The target is the transcriptional regulator Lrp/AsnC from Acidomonas methanolica.

Target sequence: MQNIDHIDRALLRVLQRDSSLSQRALAEAVGLSQNACWKRLAQLRKCGLLGQYTLRLDPRSLGLGFTAFVMVRTRHHDHHWLARFRSIVLAIPNVVEFHRIAGDYDYLLKIVAHDMHGFDKVYRQMIEQIDLDTVTSHIVMEAIADNRELPI

Starting binder: MTEEQLNLAKQALEWFQYMTEYMEKEGTLGPDLKAKREKQIEALRESIKNNELPKESIGLEHRF

Predicted complex (target, then binder):
């Protein structure tokens, strides 16, 4: 698929840690001239391996200190139910991850809220709009590791 | 537990209590699940009292 080498991987590893580095600092970090670094970055961007730069925020510092993982099992597997469920969940900004999974449950959601009351409001919005079989909620007591670097 | 974990345990206890009342009102809390929930609530109370992580699984199951 994409043909990337060890130098490209080194660039991507550094960028995962700090994408705000100047091109000079980035080139120095991987032992490239600035021109060689620029050329490699341009190719990575052209082939789609280099996405848009964003910032990570600390949810706890913003008062979003209540996190829960919610697994959902449904009785309905028809296209109309699935489309409605996805629409309902995607309208809730507190749902920061939304995965369809294989196993005993069909979906996994990561929900962030300021506190238990904020989480309960999101929970009720979801369960009151659509027929569900079983939902399990797992309150995060400690975020030991999240948003870790991809192992490239 | 850290101060943050203790606060989260207290919030978890409050939410479990709220959801237990909600599920009782909706008729979605059967005897087996109610017994499990009471163990979880007690585990959260003991965790808070002793400043120790809970000794039971504290995932909240809601069957519809």

All structures and binding outcomes here come from computed predictions, not measurements.

## Mutant 1

Y18->M + Y22->W + L60->Y + F64->I. The binder's Y18 has no steady contact, Y22 rests on target R124 and I127, and strand residue L60 pairs backbones with target S137. Terminal F64 covers target I127, L132, D133 and V135.

Predicted affinity stays level, so the starting design remains the parent. M18 reaches target M116 and I64 loses V135, while W22 and Y60 keep the old contacts. Gains and losses may cancel.

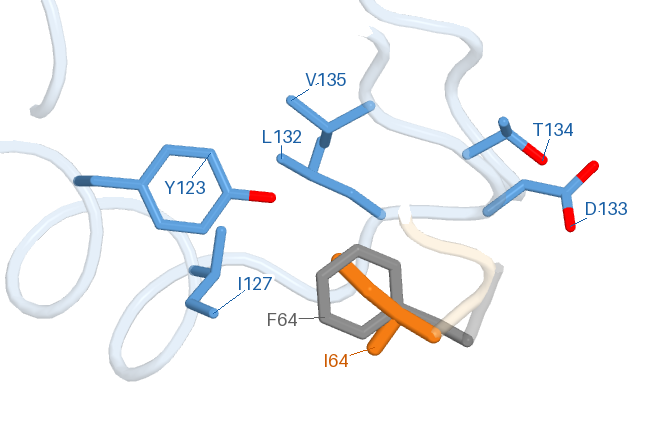
F64->I beside target I127, L132 and V135, with the old side chain gray, the new one orange and target residues blue. These views use one predicted model apiece and draw its polar contacts as dashes; the text goes by what most predictions agree on, which may be fewer bonds.

## Mutant 2

E4->D + Q5->D + E61->L + F64->L. In the first helix, E4 forms a salt bridge with target R60 and Q5 hydrogen-bonds to target E142. E61 lies against target T134 and T136, and F64 against the I127/L132 patch.

The mutant is far less likely to bind, by the model, which cannot place it confidently. D4 might be too short for the salt bridge, and D5 might repel E142.

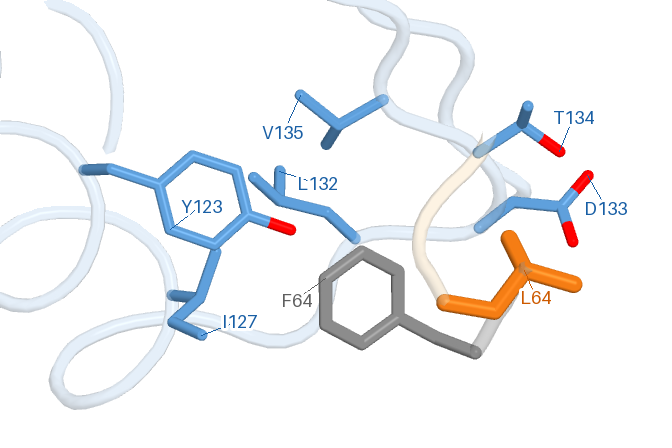
F64->L with target I127, L132 and V135.

## Mutant 3

E4->K + F16->Y + L60->F + F64->R. E4 pairs with target R60, F16 grazes target I139, L60 bonds to the target's strand, and F64 covers its hydrophobic patch.

Predicted affinity falls. K4 puts a positive charge beside R60, and R64 keeps target I127 but loses L132 and V135. Either could hurt, whereas Y16 and F60 change little.

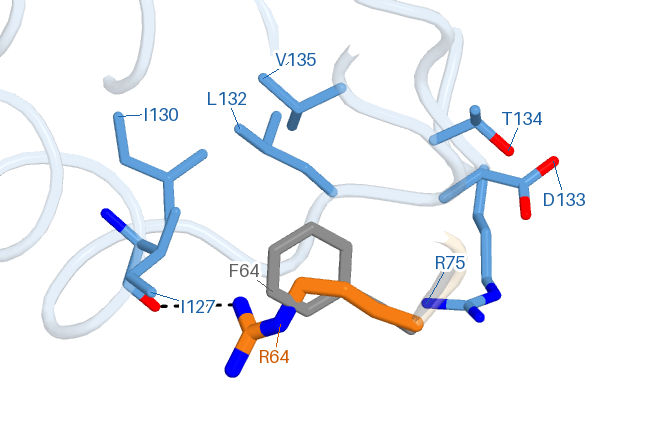
F64->R with target R75, I127 and L132.

## Mutant 4

M19->Y + I58->L + H62->W + R63->T. M19 and H62 both touch target Y123, H62 with a hydrogen bond. I58 and R63 only brush the target's strand.

This is predicted to impair binding severely, and no reliable pose emerges. Two larger rings might crowd Y123, though no mutation is isolated.

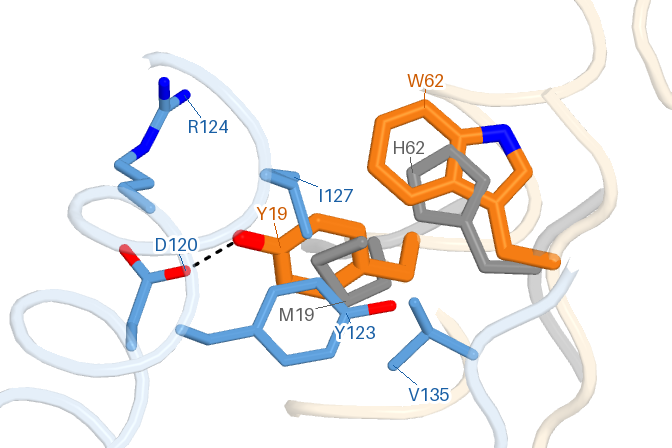
H62->W and M19->Y around target Y123 and I127.

## Mutant 5

L8->M + E14->I. Both sit in the first helix, L8 against target F66 and M141, and E14 against target M116.

The model sees about the same chance of binding, and the parent stays. Both replacements keep those contacts, suggesting that other greasy side chains can serve here.

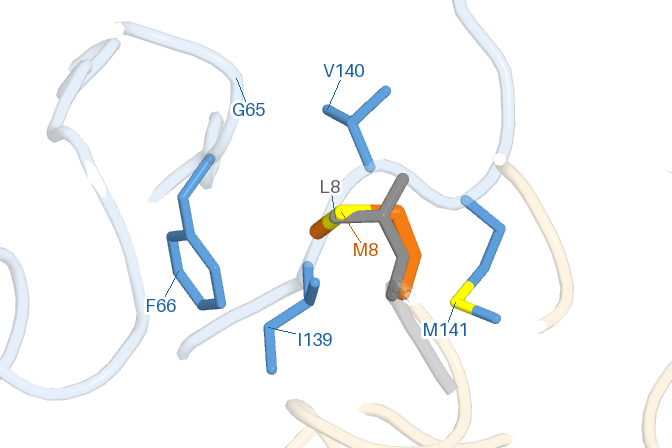
L8->M near target F66 and M141.

## Mutant 6

W15->I + H62->Y. W15 nestles among target M116, F119, D120, Y123 and S137, while H62 hydrogen-bonds to Y123.

The pair is predicted to destabilize the complex greatly, leaving its geometry uncertain. Isoleucine probably cannot fill the space of an indole, but Y62 could also contribute.

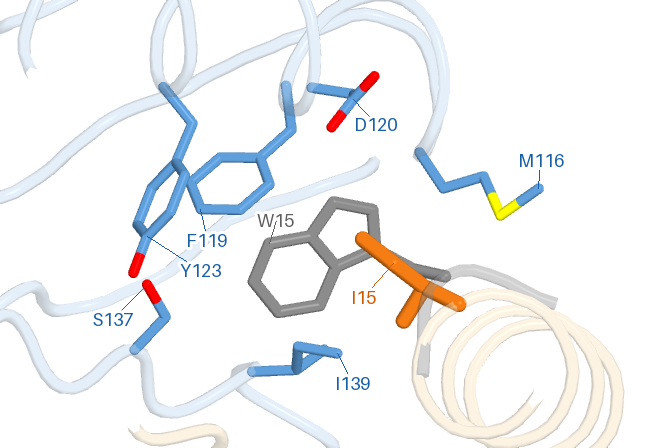
W15->I among target M116, F119 and Y123.

## Mutant 7

Q5->R + L8->T + F16->L + F64->Y. Q5 bonds to target E142, L8 touches target F66 and M141, F16 skims target I139, and F64 lies on the I127/L132 patch.

This mutant is predicted to bind worse, and has no trustworthy pose. T8 and Y64 both bring hydroxyls to hydrophobic surfaces, which is one possible cost.

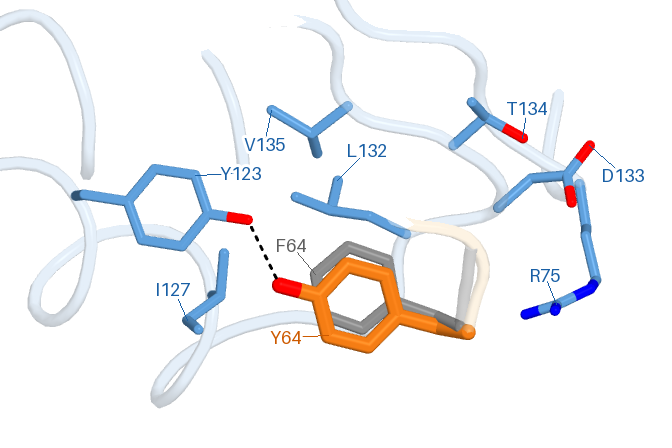
F64->Y near target I127, L132 and V135.

## Mutant 8

F64->L alone replaces the ring covering target I127, L132, D133 and V135.

Predicted affinity is essentially unchanged, and the parent is kept. L64 holds I127, L132 and the backbone bond to D133, but loses V135 and a backbone bond to target R75. The ring seems dispensable, so this mutation alone does not explain mutant 2.

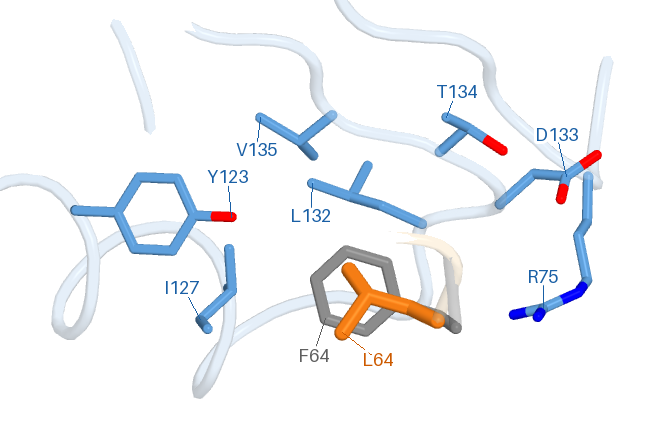
F64->L with target R75, I127, L132 and V135.

## Mutant 9

Y22->R + H62->Y. Y22 leans on target R124 and I127, and H62 bonds to target Y123.

Binding is about as likely as before, by the model, so neither is retained. R22 gains a salt bridge to target E128 but sits near the like charge of R124. Y62 keeps only its backbone bond to target V135. Its tolerance here points toward W15->I as the main problem in mutant 6.

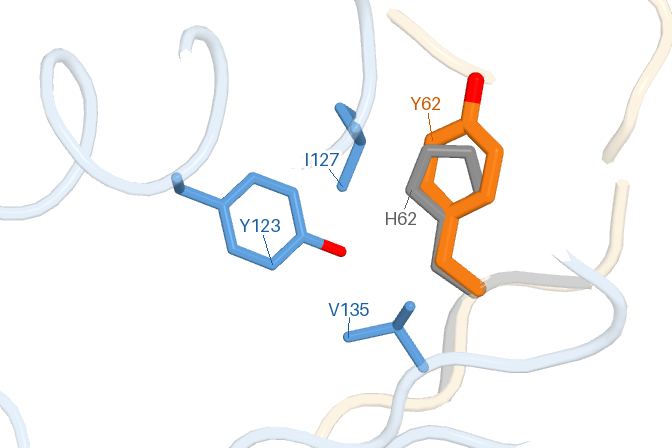
H62->Y beside target Y123, I127 and V135.

## Mutant 10

H62->F alone removes the imidazole that touches and hydrogen-bonds to target Y123.

The change is predicted to impair binding. F62 keeps the strand pairing but trades Y123 for target I127. The lost hydrogen bond may matter, although mutant 9 loses it too. There, the tyrosine's polarity or R22 may compensate.

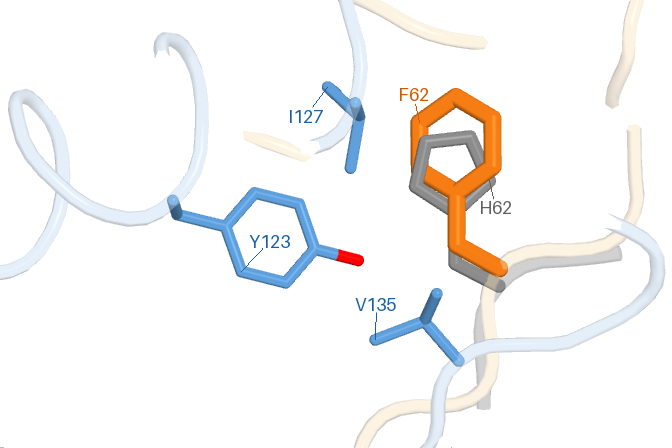
H62->F beside target Y123 and I127.

## Mutant 11

Q11->E + G59->S. Q11 touches target F66 and D115 and hydrogen-bonds to the backbone of target M116. Loop residue G59 hardly reaches target S137 and H138.

Predicted affinity holds steady, and the parent stands. E11 preserves the hydrogen bond, probably because it has glutamine's shape and can also accept one. S59 settles against H138.

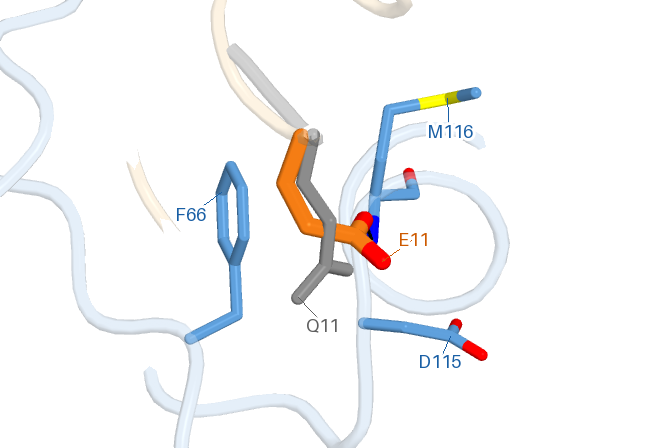
Q11->E with target F66, D115 and M116.

## Mutant 12

E4->W + W15->M + M19->A + F64->V. E4 pairs with target R60, W15 spans target M116 to Y123, M19 touches Y123, and F64 covers the I127/L132 patch.

The mutant is less likely to bind, by the model. W4 touches R60 without a salt bridge, M15 and A19 both lose Y123, and V64 keeps only backbone bonds. The smaller side chains probably leave too much hydrophobic surface uncovered.

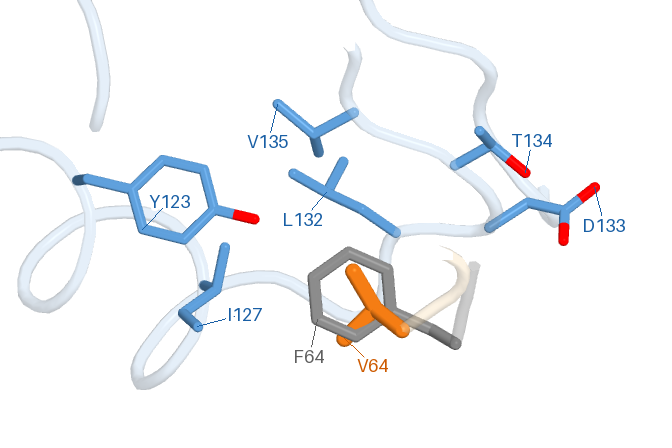
F64->V near target I127, L132 and V135.

## Mutant 13

Y18->K changes a first-helix residue with no steady target contact.

Predicted affinity rises, and this becomes the parent. K18 forms a salt bridge with target D120, which apparently outweighs the nearby positive charge of target R124. The binder's W15 also hydrogen-bonds to D120, but does so in some unimproved mutants too, so the salt bridge is the better explanation.

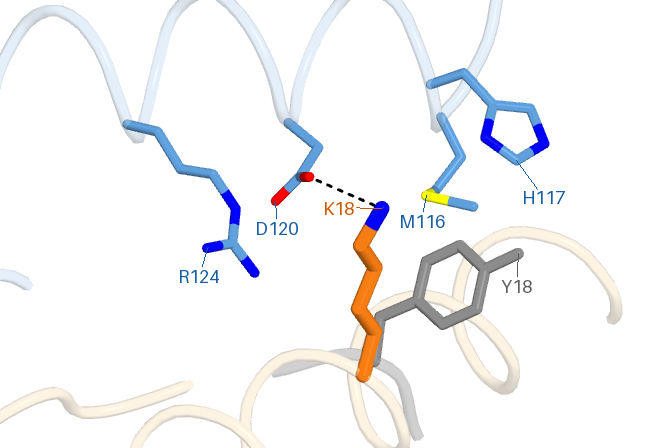
Y18->K with target D120 and R124.

## Mutant 14

A9->V + G30->P. A9 just grazes target M141, and G30 sits in a loop with no steady contact.

Together they are predicted to stabilize the complex, and both are carried forward. V9 and the binder's L53 now press on M141, and its A12 meets target I139. Better hydrophobic coverage may help, or P30, still making no contact, may stiffen the loop.

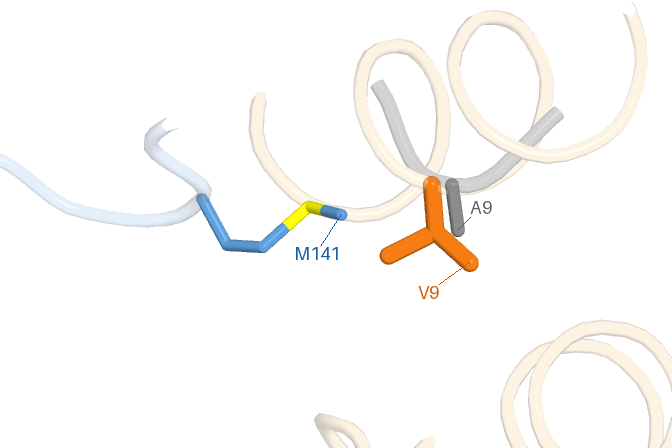
A9->V beside target M141.

## Mutant 15

G59->A + F64->Y. G59 lightly touches target T136, S137 and H138, and F64 covers target I127, L132 and V135.

Predicted affinity falls sharply. A59 rests on H138 and Y64 keeps all the phenylalanine's contacts, so the contacts do not explain it. Since serine is tolerated at 59 and mutant 7 also carries Y64, a poorly accommodated hydroxyl at 64 is a suspect.

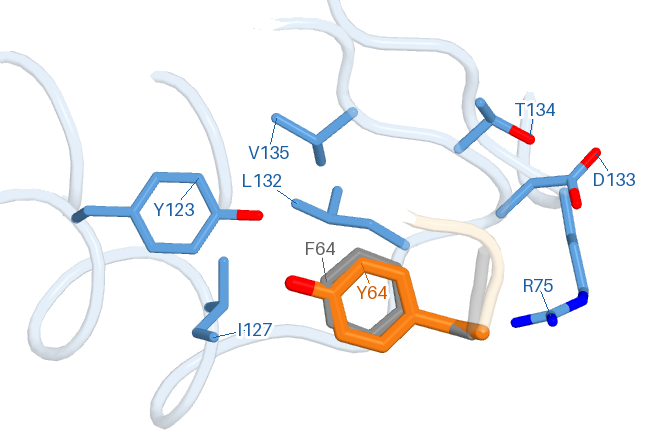
F64->Y with target I127, L132, D133 and V135.

## Mutant 16

L8->I + M23->Q + E56->K + G59->S. L8 touches target F66 and M141, G59 skims the target's strand, and M23 and E56 have no steady contacts.

This combination is predicted to bind better and becomes the parent. S59 meets target H138, but I8 loses F66, and the binder's V9 and L53 lose M141. Q23 and K56 make no lasting contact. The gain has no clear source, especially as S59 brings none in mutant 11.

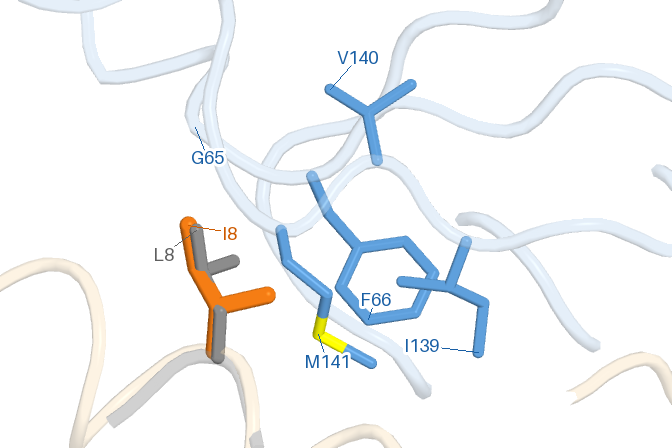
L8->I near target F66 and M141.

## Mutant 17

L44->Y + F64->M. L44, in the second helix, is at the fringe of target M141, while F64 sits on the I127/L132 patch.

The predicted stability of the complex is much the same, so the parent stays. Y44 reaches M141, and M64 covers target I127, L132 and V135. A flexible nonpolar chain seems an adequate substitute for the ring.

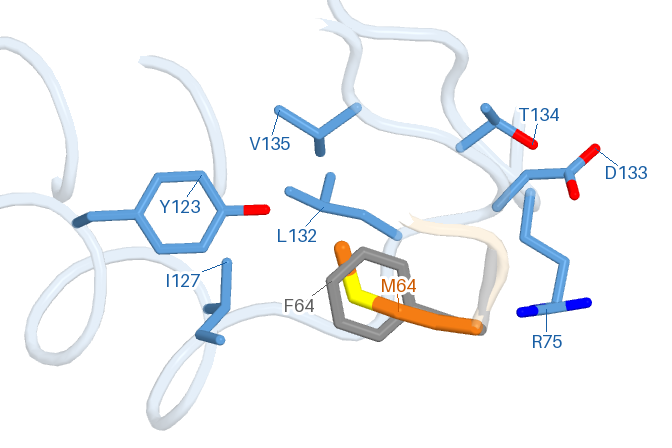
F64->M with target I127, L132 and V135.

## Mutant 18

Q11->H + M19->R. Q11 touches target F66, D115 and M116, bonding to the M116 backbone, and M19 lies on target Y123.

The mutant is predicted to bind much worse. H11 keeps the old contacts. R19 forms a salt bridge with target D120 but approaches R124, and the binder's Y22 loses both R124 and I127. A second cation beside K18 may disturb this end of the helix, though H11 cannot be excluded.

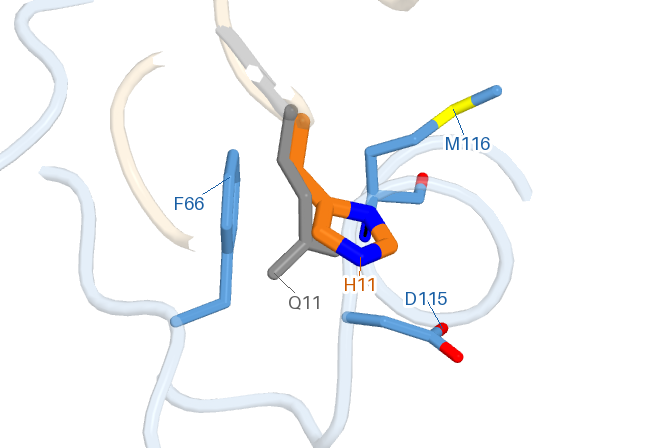
Q11->H with target F66, D115 and M116.

## Mutant 19

I8->L + Q11->L + E14->Q + F64->L. I8 touches target M141, Q11 bonds to the backbone of target M116, E14 leans on M116, and F64 covers the I127/L132 patch.

These are predicted to destabilize the complex strongly. L11 keeps only target F66, Q14 scarcely reaches M116, and the binder's W15 loses its bond to target D120. Since L8 and L64 are tolerated earlier, the missing hydrogen bond at 11 is the leading suspect.

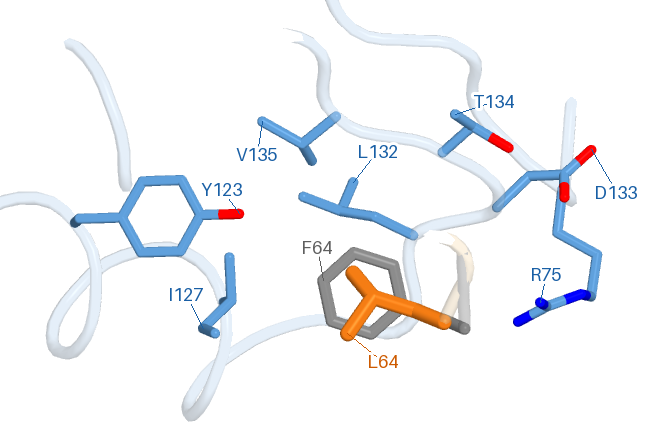
F64->L near target I127, L132 and V135.

## The resulting design

The best design is mutant 16, carrying L8->I + A9->V + Y18->K + M23->Q + G30->P + E56->K + G59->S. It is predicted to bind far better than the start, with a confidently modelled interface.

Final binder: MTEEQLNIVKQALEWFQKMTEYQEKEGTLPPDLKAKREKQIEALRESIKNNELPKKSISLEHRF

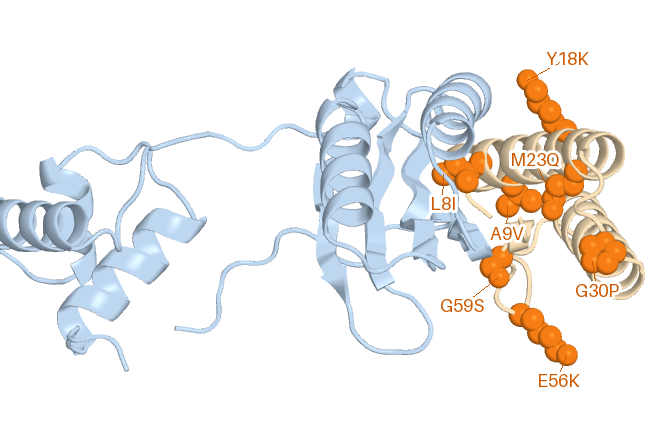
The whole final complex, with the target pale blue, the binder pale orange and side chains that differ from the start as orange spheres.

## What this target wants

The predictions favor a helix laid across target M116 to I127, plus a short strand pairing backbones with target D133, V135 and S137.

On the binder's helix, they favor tryptophan at 15, flanked by methionine at 19 on target Y123, and glutamine or glutamate at 11 to bond to the target's M116 backbone. Lysine at 18, facing target D120, is the only gain traced to a single mutation. Position 8 suits a hydrophobic residue against target M141, and position 4 a glutamate opposite target R60.

At the binder's C-terminal end, histidine is the best-supported choice at 62. Position 64 suits a nonpolar side chain long enough to reach target I127 and L132, with phenylalanine, leucine, isoleucine and methionine all tolerated.

The predictions disfavor phenylalanine at 62. With less certainty, because these come in combinations, they also disfavor a smaller residue at 15, leucine at 11, lysine at 4, arginine or tyrosine at 19, and tyrosine, arginine or valine at 64.